# Mutating a minibinder against Ehrlichia ribosome-binding factor A

Target, ribosome-binding factor A from Ehrlichia (possibly one domain): MIYKSESFRNLKVASVLNRAISRVLMQDICLFNSHITISKVEVSSDIRDATVFVIISQECSDKEALIKELNDSSYFIRKAIFSYVDLRYIPRLYFKLDYCFDNLVRVNQILESK

Starting minibinder, 89 residues: SAEAIVNVIRMMLRNGFSKEQIIDALREATRRMEHEPRIAEILREAIRRLENGESVEDTAQKLAEAMRRLGSGSFRIAYMLNQWMKANQ

Predicted starting complex, target first:
Amino acid sequence: MIYKSESFRNLKVASVLNRAISRVLMQDICLFNSHITISKVEVSSDIRDATVFVIISQECSDKEALIKELNDSSYFIRKAIFSYVDLRYIPRLYFKLDYCFDNLVRVNQILESK
Amino acid sequence: SAEAIVNVIRMMLRNGFSKEQIIDALREATRRMEHEPRIAEILREAIRRLENGESVEDTAQKLAEAMRRLGSGSFRIAYMLNQWMKANQ
């Protein structure tokens, strides 16, 4: 029997949150022109906190301001996803930039230039 | 950032909502924001601009700028306007 662990439950919660948060950002807040993509969601072992990693396109010159506003709105976003999820408790949301994609783009730009 | 507000208002225009309907949506958002007087006053000023003949596009930009200077609330306003639009289509 595969061990049912906190990590399996946490992965299921992370998947539900990814879909629900993406829906709120795109359909309910209308951030479709901001080039935001959720790359992953990591849920804490006690499922009380979730870190939402976002990729913001290189055309956005003010990525840190956008992350700040997402975090300032995290309580509101958490409440907005209630209608899209069947969870007893929704973790607190923390938004961070996913620098891995940005680093890959910068490496490609260097390799393509002389 | 405050671009969410401009996005929703432009979408309201694309969906055929009149200036008067946009004023109604802003009045409802103002009512829901009565416990946040700084946001409520910004919304009332946007309503006054529209009532005084300023274009929807110019007013949306000024509303967004005022919210940017305040530093919070833009996503909540965009959400409320979008929900109003969906309920009145």

The site comprised the target's hydrophobic I29–C30–L31 loop, its helical flanks, and a helical face bearing E69, L70 and F76. Binder helix 1 lay along the loop and reached target S34, while helix 5 met target D28, the loop and the helical face.

All structures and binding outcomes were computed, and none was tested experimentally. Each step mutated the incumbent, the best design up to that point.

## Step 1: S1D, A4S, A78H

Binder A4 rested against target I29 and L31, S1 grazed target L66 and E69, and A78 grazed target D28 and I29. Computationally, the mutant bound far less favorably than the incumbent and was dropped. It had no reliable pose, perhaps because the hydrophobic loop tolerated polar neighbors poorly.

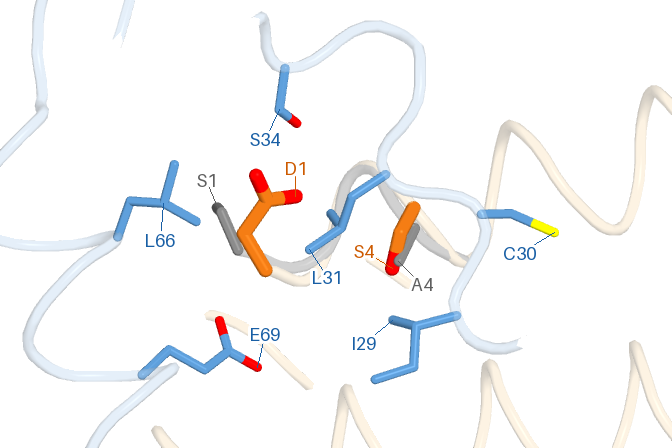
S1D and A4S laid onto the earlier pose, with old side chains gray, new ones orange, and target residues including I29, L31 and E69 blue. The close-ups each come from a single predicted structure, whose polar contacts are dashed; the text counts only contacts that most of the models share.

## Step 2: Y79F, N82K

On helix 5, Y79 lay against target D28 and F76, and N82 hydrogen-bonded to the target backbone at Q27 and D28. The model expected binding to fall, and the incumbent stayed. F79 kept both partners, but K82 bonded only to Q27, so the lost backbone bond may have contributed.

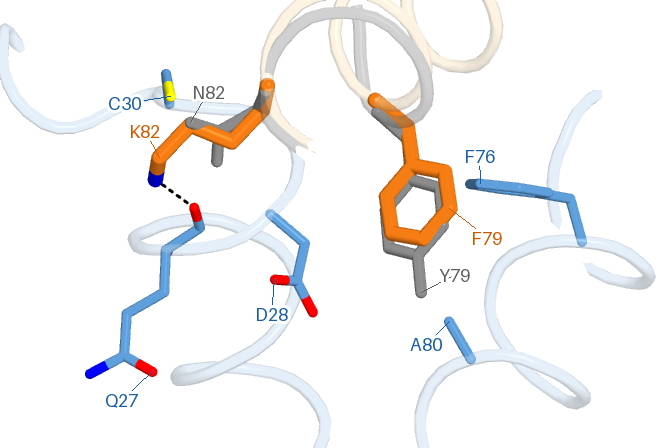
N82K and Y79F with target Q27, D28 and F76.

## Step 3: A4L, K86M

Binder A4 sat against target I29 and L31, and K86 formed a salt bridge with target D28. Under these mutations, predicted affinity went down sharply, and they were discarded. No dependable complex emerged. Leucine may have crowded the loop, and methionine cannot form a salt bridge.

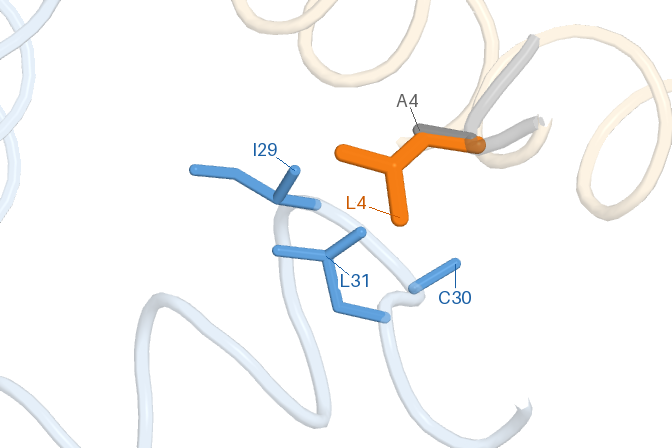
A4L laid onto the earlier pose beside target I29, C30 and L31.

## Step 4: Q21K, N82R

Q21, on helix 2, had no lasting target contact, while N82 bonded to the backbone of target Q27 and D28. Computationally, this binder bound more favorably and became the incumbent. K21 also lacked a steady partner. R82 kept the Q27 bond and lay against D28, where a long, positive side chain plausibly suited the acid, though neither mutation was tested alone.

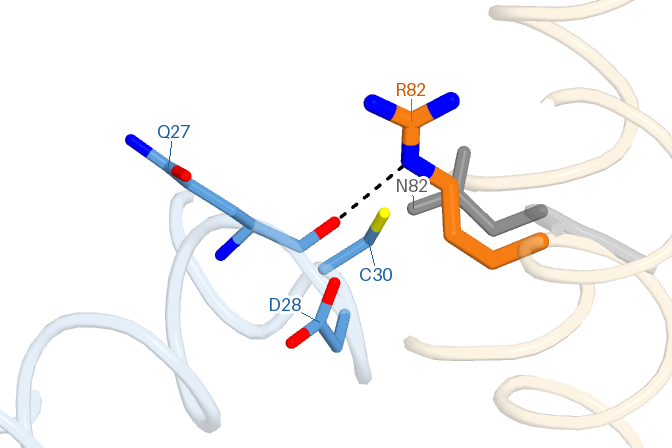
N82R with target Q27, D28 and C30.

## Step 5: M11Q, Q83E, K86Q

M11, on helix 1, touched target F32, while binder Q83 brushed target D28 and K86 paired with its charge. The model expected binding to fall steeply, so the incumbent stood. The binder could not be placed reliably. Less hydrophobic cover for F32 and more negative charge near D28 were both possible causes.

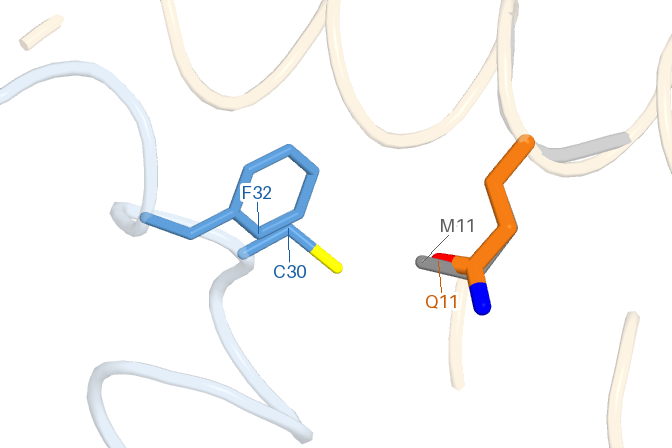
M11Q laid onto the earlier pose beside target C30 and F32.

## Step 6: E3Q, A4L, F75I

Binder E3 touched target N33 and hydrogen-bonded to S34, and A4 met the target loop. F75, on helix 5, nestled among target I29, L31, L66, E69 and L70, with a backbone bond to E69. Predicted affinity went far down, and the set was dropped. The pose was uncertain, as with the earlier A4L variant, again suggesting crowding without isolating it.

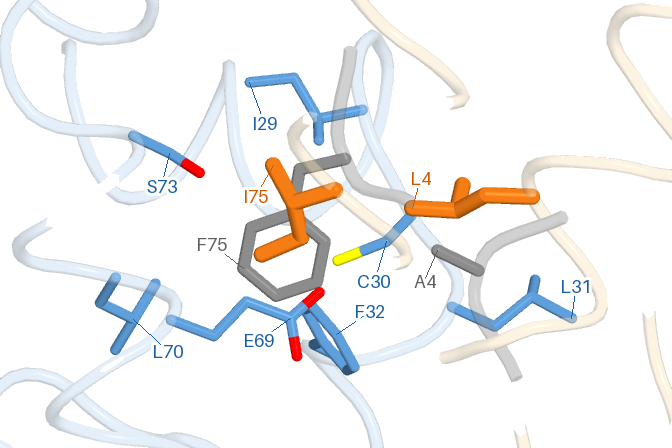
F75I and A4L with target I29, L31, E69 and L70.

## Step 7: F75I

This mutation alone replaced the ring lodged between the target loop and target L66, E69 and L70. Computationally, the mutant bound less favorably than the incumbent and was set aside. I75 kept target I29, E69, L70 and the backbone bond, gained S73, and lost L31 and L66. The smaller side chain probably filled this space less fully in this background.

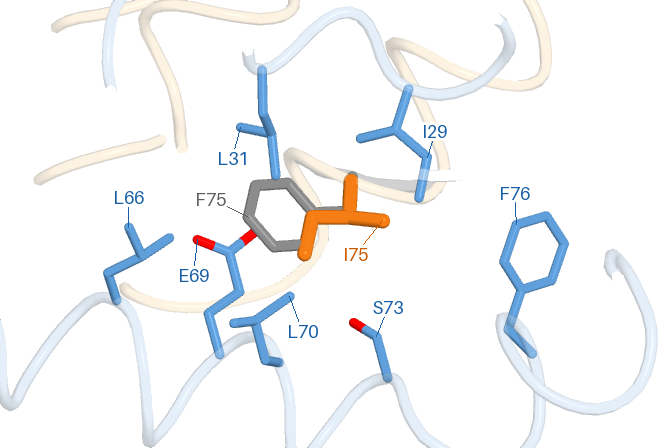
F75I with target I29, L31, L66, L70 and S73.

## Step 8: M11F, Q83V

Binder M11 leaned on target F32, and Q83 only skimmed target D28. The model expected a large fall in binding, and neither mutation was kept. No trustworthy pose remained to explain it. A rigid ring may have fitted poorly beside F32, or valine may have weakened helix 5.

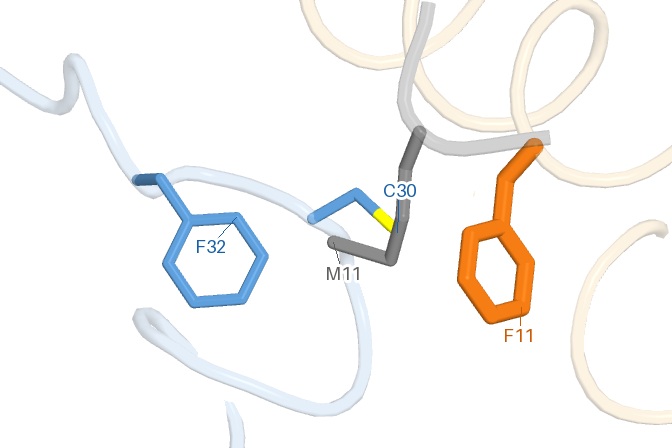
M11F with target C30 and F32.

## Step 9: A4P, M11Q

On helix 1, A4 contacted target I29 and L31, and M11 contacted target F32. Predicted affinity went down, leaving the incumbent in place. P4 kept both partners, Q11 merely grazed target C30, and binder S74 gained a hydrogen bond to target E69. Losing F32 may have hurt, as may proline's strain on the helix.

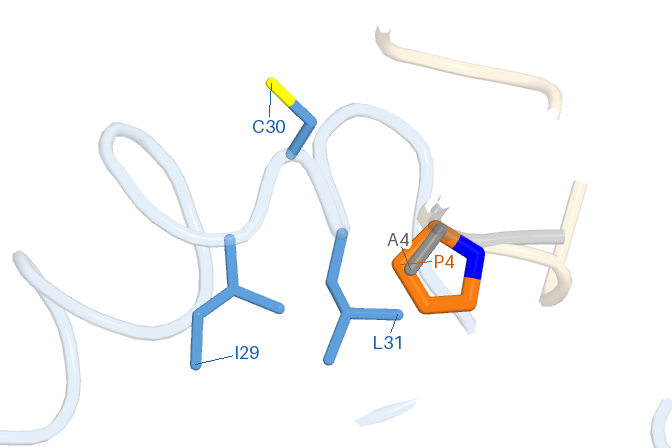
A4P with target I29, C30 and L31.

## Step 10: N7L, R76E, Y79F

N7, on helix 1, hydrogen-bonded to target N33 and the C30 backbone and touched F32. Binder R76 grazed target F76, while Y79 met target D28, F76 and A80. Computationally, the mutant bound far less favorably and was discarded. Its placement was unresolved. Leucine's side chain cannot make asparagine's hydrogen bonds, one plausible cause alongside the charge reversal.

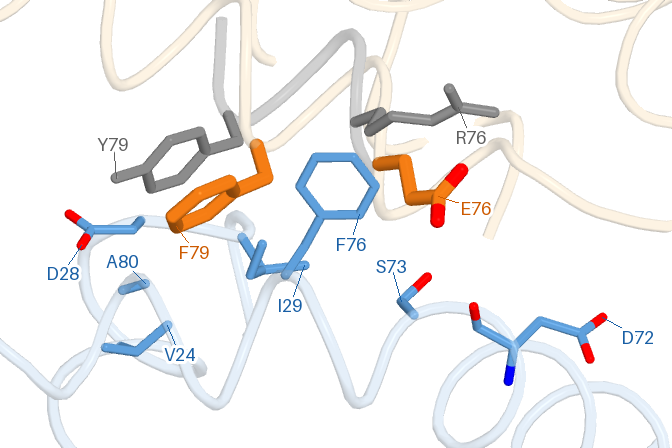
Y79F and R76E with target D28, D72, F76 and A80.

## Step 11: G73A, F75I, Y79F

G73, in the loop before helix 5, brushed target E69. Binder F75 spanned the target's loop and helical face, and Y79 met target D28, F76 and A80. The model expected binding to fall sharply, and the incumbent stayed. No credible pose emerged, possibly because the binder loop needed glycine's backbone freedom.

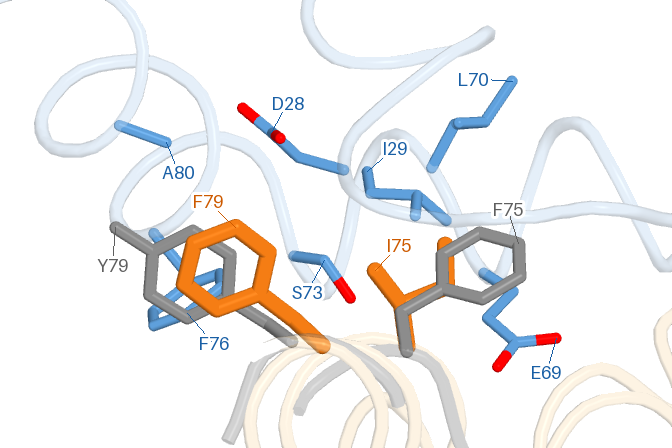
F75I and Y79F with target D28, I29, L70 and F76.

## Step 12: Q83E

Q83, on helix 5, made only glancing contact with target D28. Under Q83E, predicted affinity went down, and the variant was set aside. E83 found no steady partner, although binder S74 gained a hydrogen bond to target E69. An unpaired carboxylate near D28 was probably repelled.

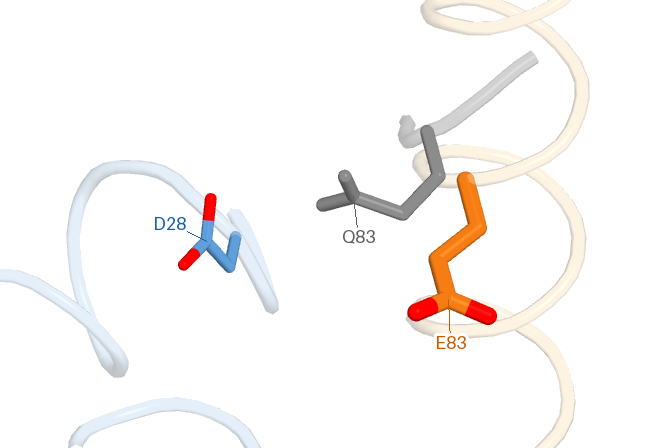
Q83E with target D28.

## Step 13: G73S, F75W

Binder G73 skimmed target E69, and F75 filled the space between target I29, L31, L66, E69 and L70. Computationally, the mutant bound much less favorably than the incumbent and was dropped. It lacked a reliable pose. Tryptophan may have been too bulky, or losing glycine may have strained the binder loop.

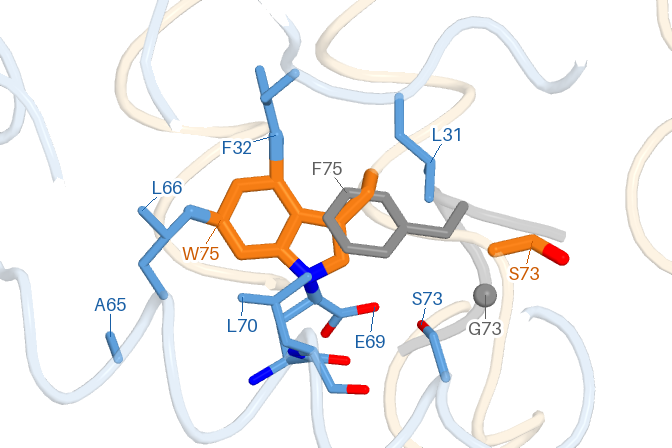
F75W and G73S with target L31, L66, E69 and L70.

## Step 14: A78D, Q83H

Both helix 5 residues lightly touched target D28, and A78 also reached target I29. The model expected binding to fall heavily, so neither mutation was retained. The binder's position was uncertain. Aspartate between an acid and a hydrophobic side chain seemed a likely liability, though it was not tested alone.

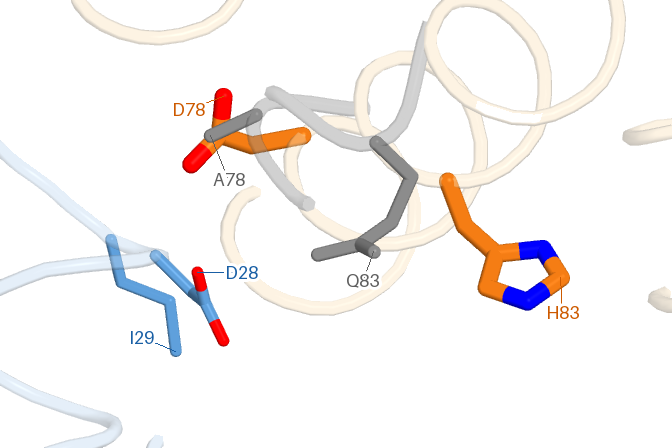
A78D and Q83H with target D28 and I29.

## Step 15: F75I, Y79F, K86Q

Binder F75 contacted target I29, L31, L66, E69 and L70. Y79 lay against target D28, F76 and A80, and K86 formed the salt bridge with D28. Predicted affinity went up, and this variant became the incumbent.

F79 now sat among target V24, I29, S73, F76 and I77. I75 touched target L31, E69, L70 and S73 and kept its backbone bond, while Q86 had no steady partner. Binder R32 gained target F76, binder R76 gained target D72, and binder V8 moved from target C30 to I29. Binder N7 lost target F32 and N33.

Without its hydroxyl, the ring at 79 apparently entered a more hydrophobic pocket as the interface shifted. F75I and Y79F had fared badly together in step 11, so keeping G73, releasing the salt bridge, or both may have permitted the shift.

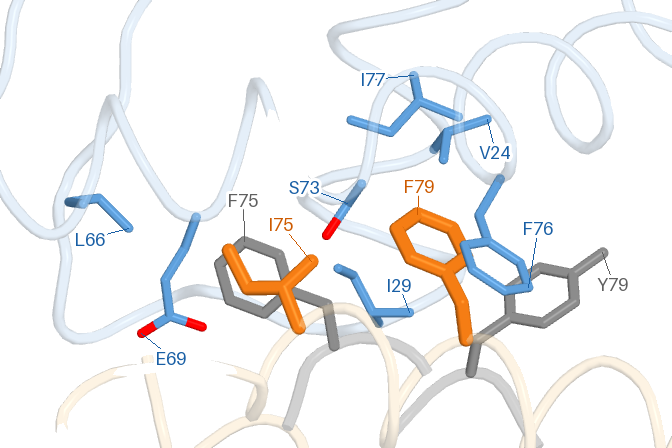
F75I and Y79F with target V24, I29, S73, F76 and I77.

## Step 16: R32E, W84I

R32, on helix 2, rested on target F76, while W84, on helix 5, had no stable target contact. Computationally, the mutant bound far less favorably and was discarded. Neither new residue engaged the target. Binder E3 lost its bond to target S34, A4 lost target L31, and F79 traded target S73 for L25 and A80. Uncovering F76 or disturbing the binder's own packing could have been responsible.

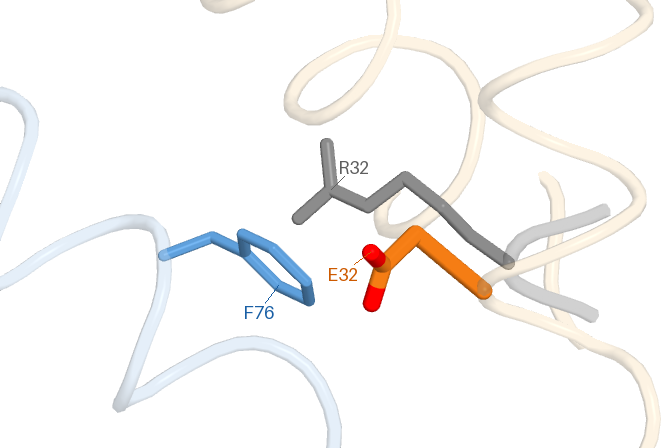
R32E with target F76.

## Step 17: Q83E

In this incumbent, binder Q83 lay against target F76. The model expected binding to rise, and the mutation was carried forward. E83 kept F76 and added a salt bridge with target K79. The mutation that had hurt in step 12 probably helped here because the shifted interface offered it an opposite charge.

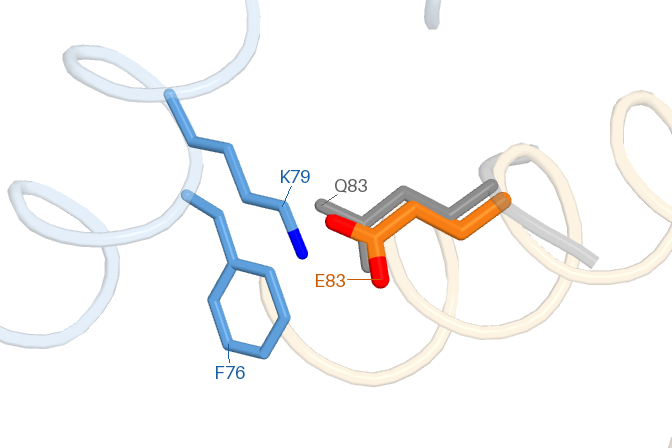
Q83E with target F76 and K79.

## Step 18: A78S

On helix 5, A78 now sat against target I29. Under A78S, predicted affinity went down sharply, and the incumbent stood. S78 had no steady contact, and binder E3 lost target N33 and S34, although binder A4 and I75 picked up I29. A hydroxyl apparently suited this hydrophobic spot poorly, with effects reaching helix 1.

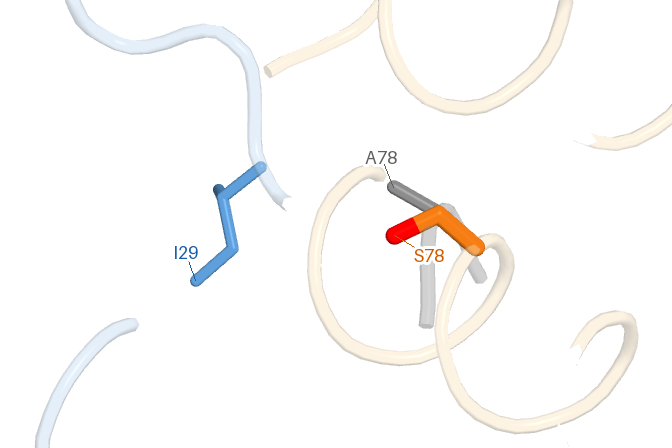
A78S with target I29.

## The resulting design

The best design came from step 17 and carried Q21K, F75I, Y79F, N82R, Q83E and K86Q. It was predicted to bind far better than the start, with a confidently modelled interface.

Final sequence: SAEAIVNVIRMMLRNGFSKEKIIDALREATRRMEHEPRIAEILREAIRRLENGESVEDTAQKLAEAMRRLGSGSIRIAFMLREWMQANQ

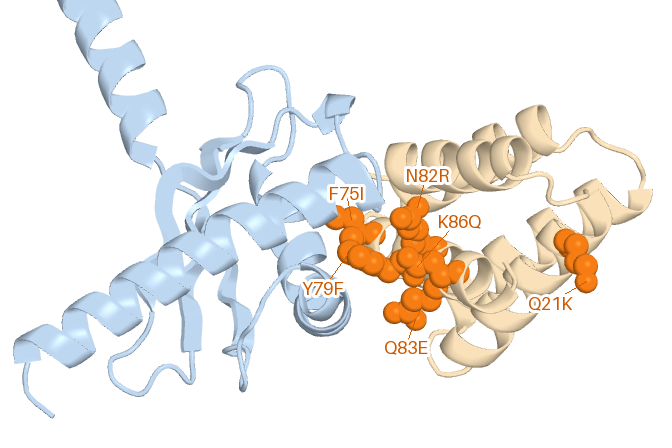
The whole final complex, with the target pale blue, the binder pale orange, and side chains that differ from the start as orange spheres.

## What the target wants from a binder

The predictions favored a hydrophobic center on binder helix 5: phenylalanine at 79 among target V24, I29, F76 and I77, alanine at 78 against target I29, and isoleucine at 75 beside target L70. I75 and F79 were favored only in combination with neutral Q86. Binder R32, R76 and M80 further covered target F76.

At the rim, they favored matched charges, with binder R82 pairing with target D28 and binder E83 with target K79, the latter only once the interface had shifted. On helix 1, they retained a small A4 against target L31, with polar E3 and N7 hydrogen-bonding to target S34 and the C30 backbone. Binder S1 and the backbone of S74 and I75 held target E69.

The predictions most clearly disfavored a polar residue at binder position 78 and an unpaired acid near target D28. Variants with leucine at binder position 4, tryptophan at 75, acids at 32 or 76, or replacements of M11 or G73 also fared poorly, though always alongside other mutations.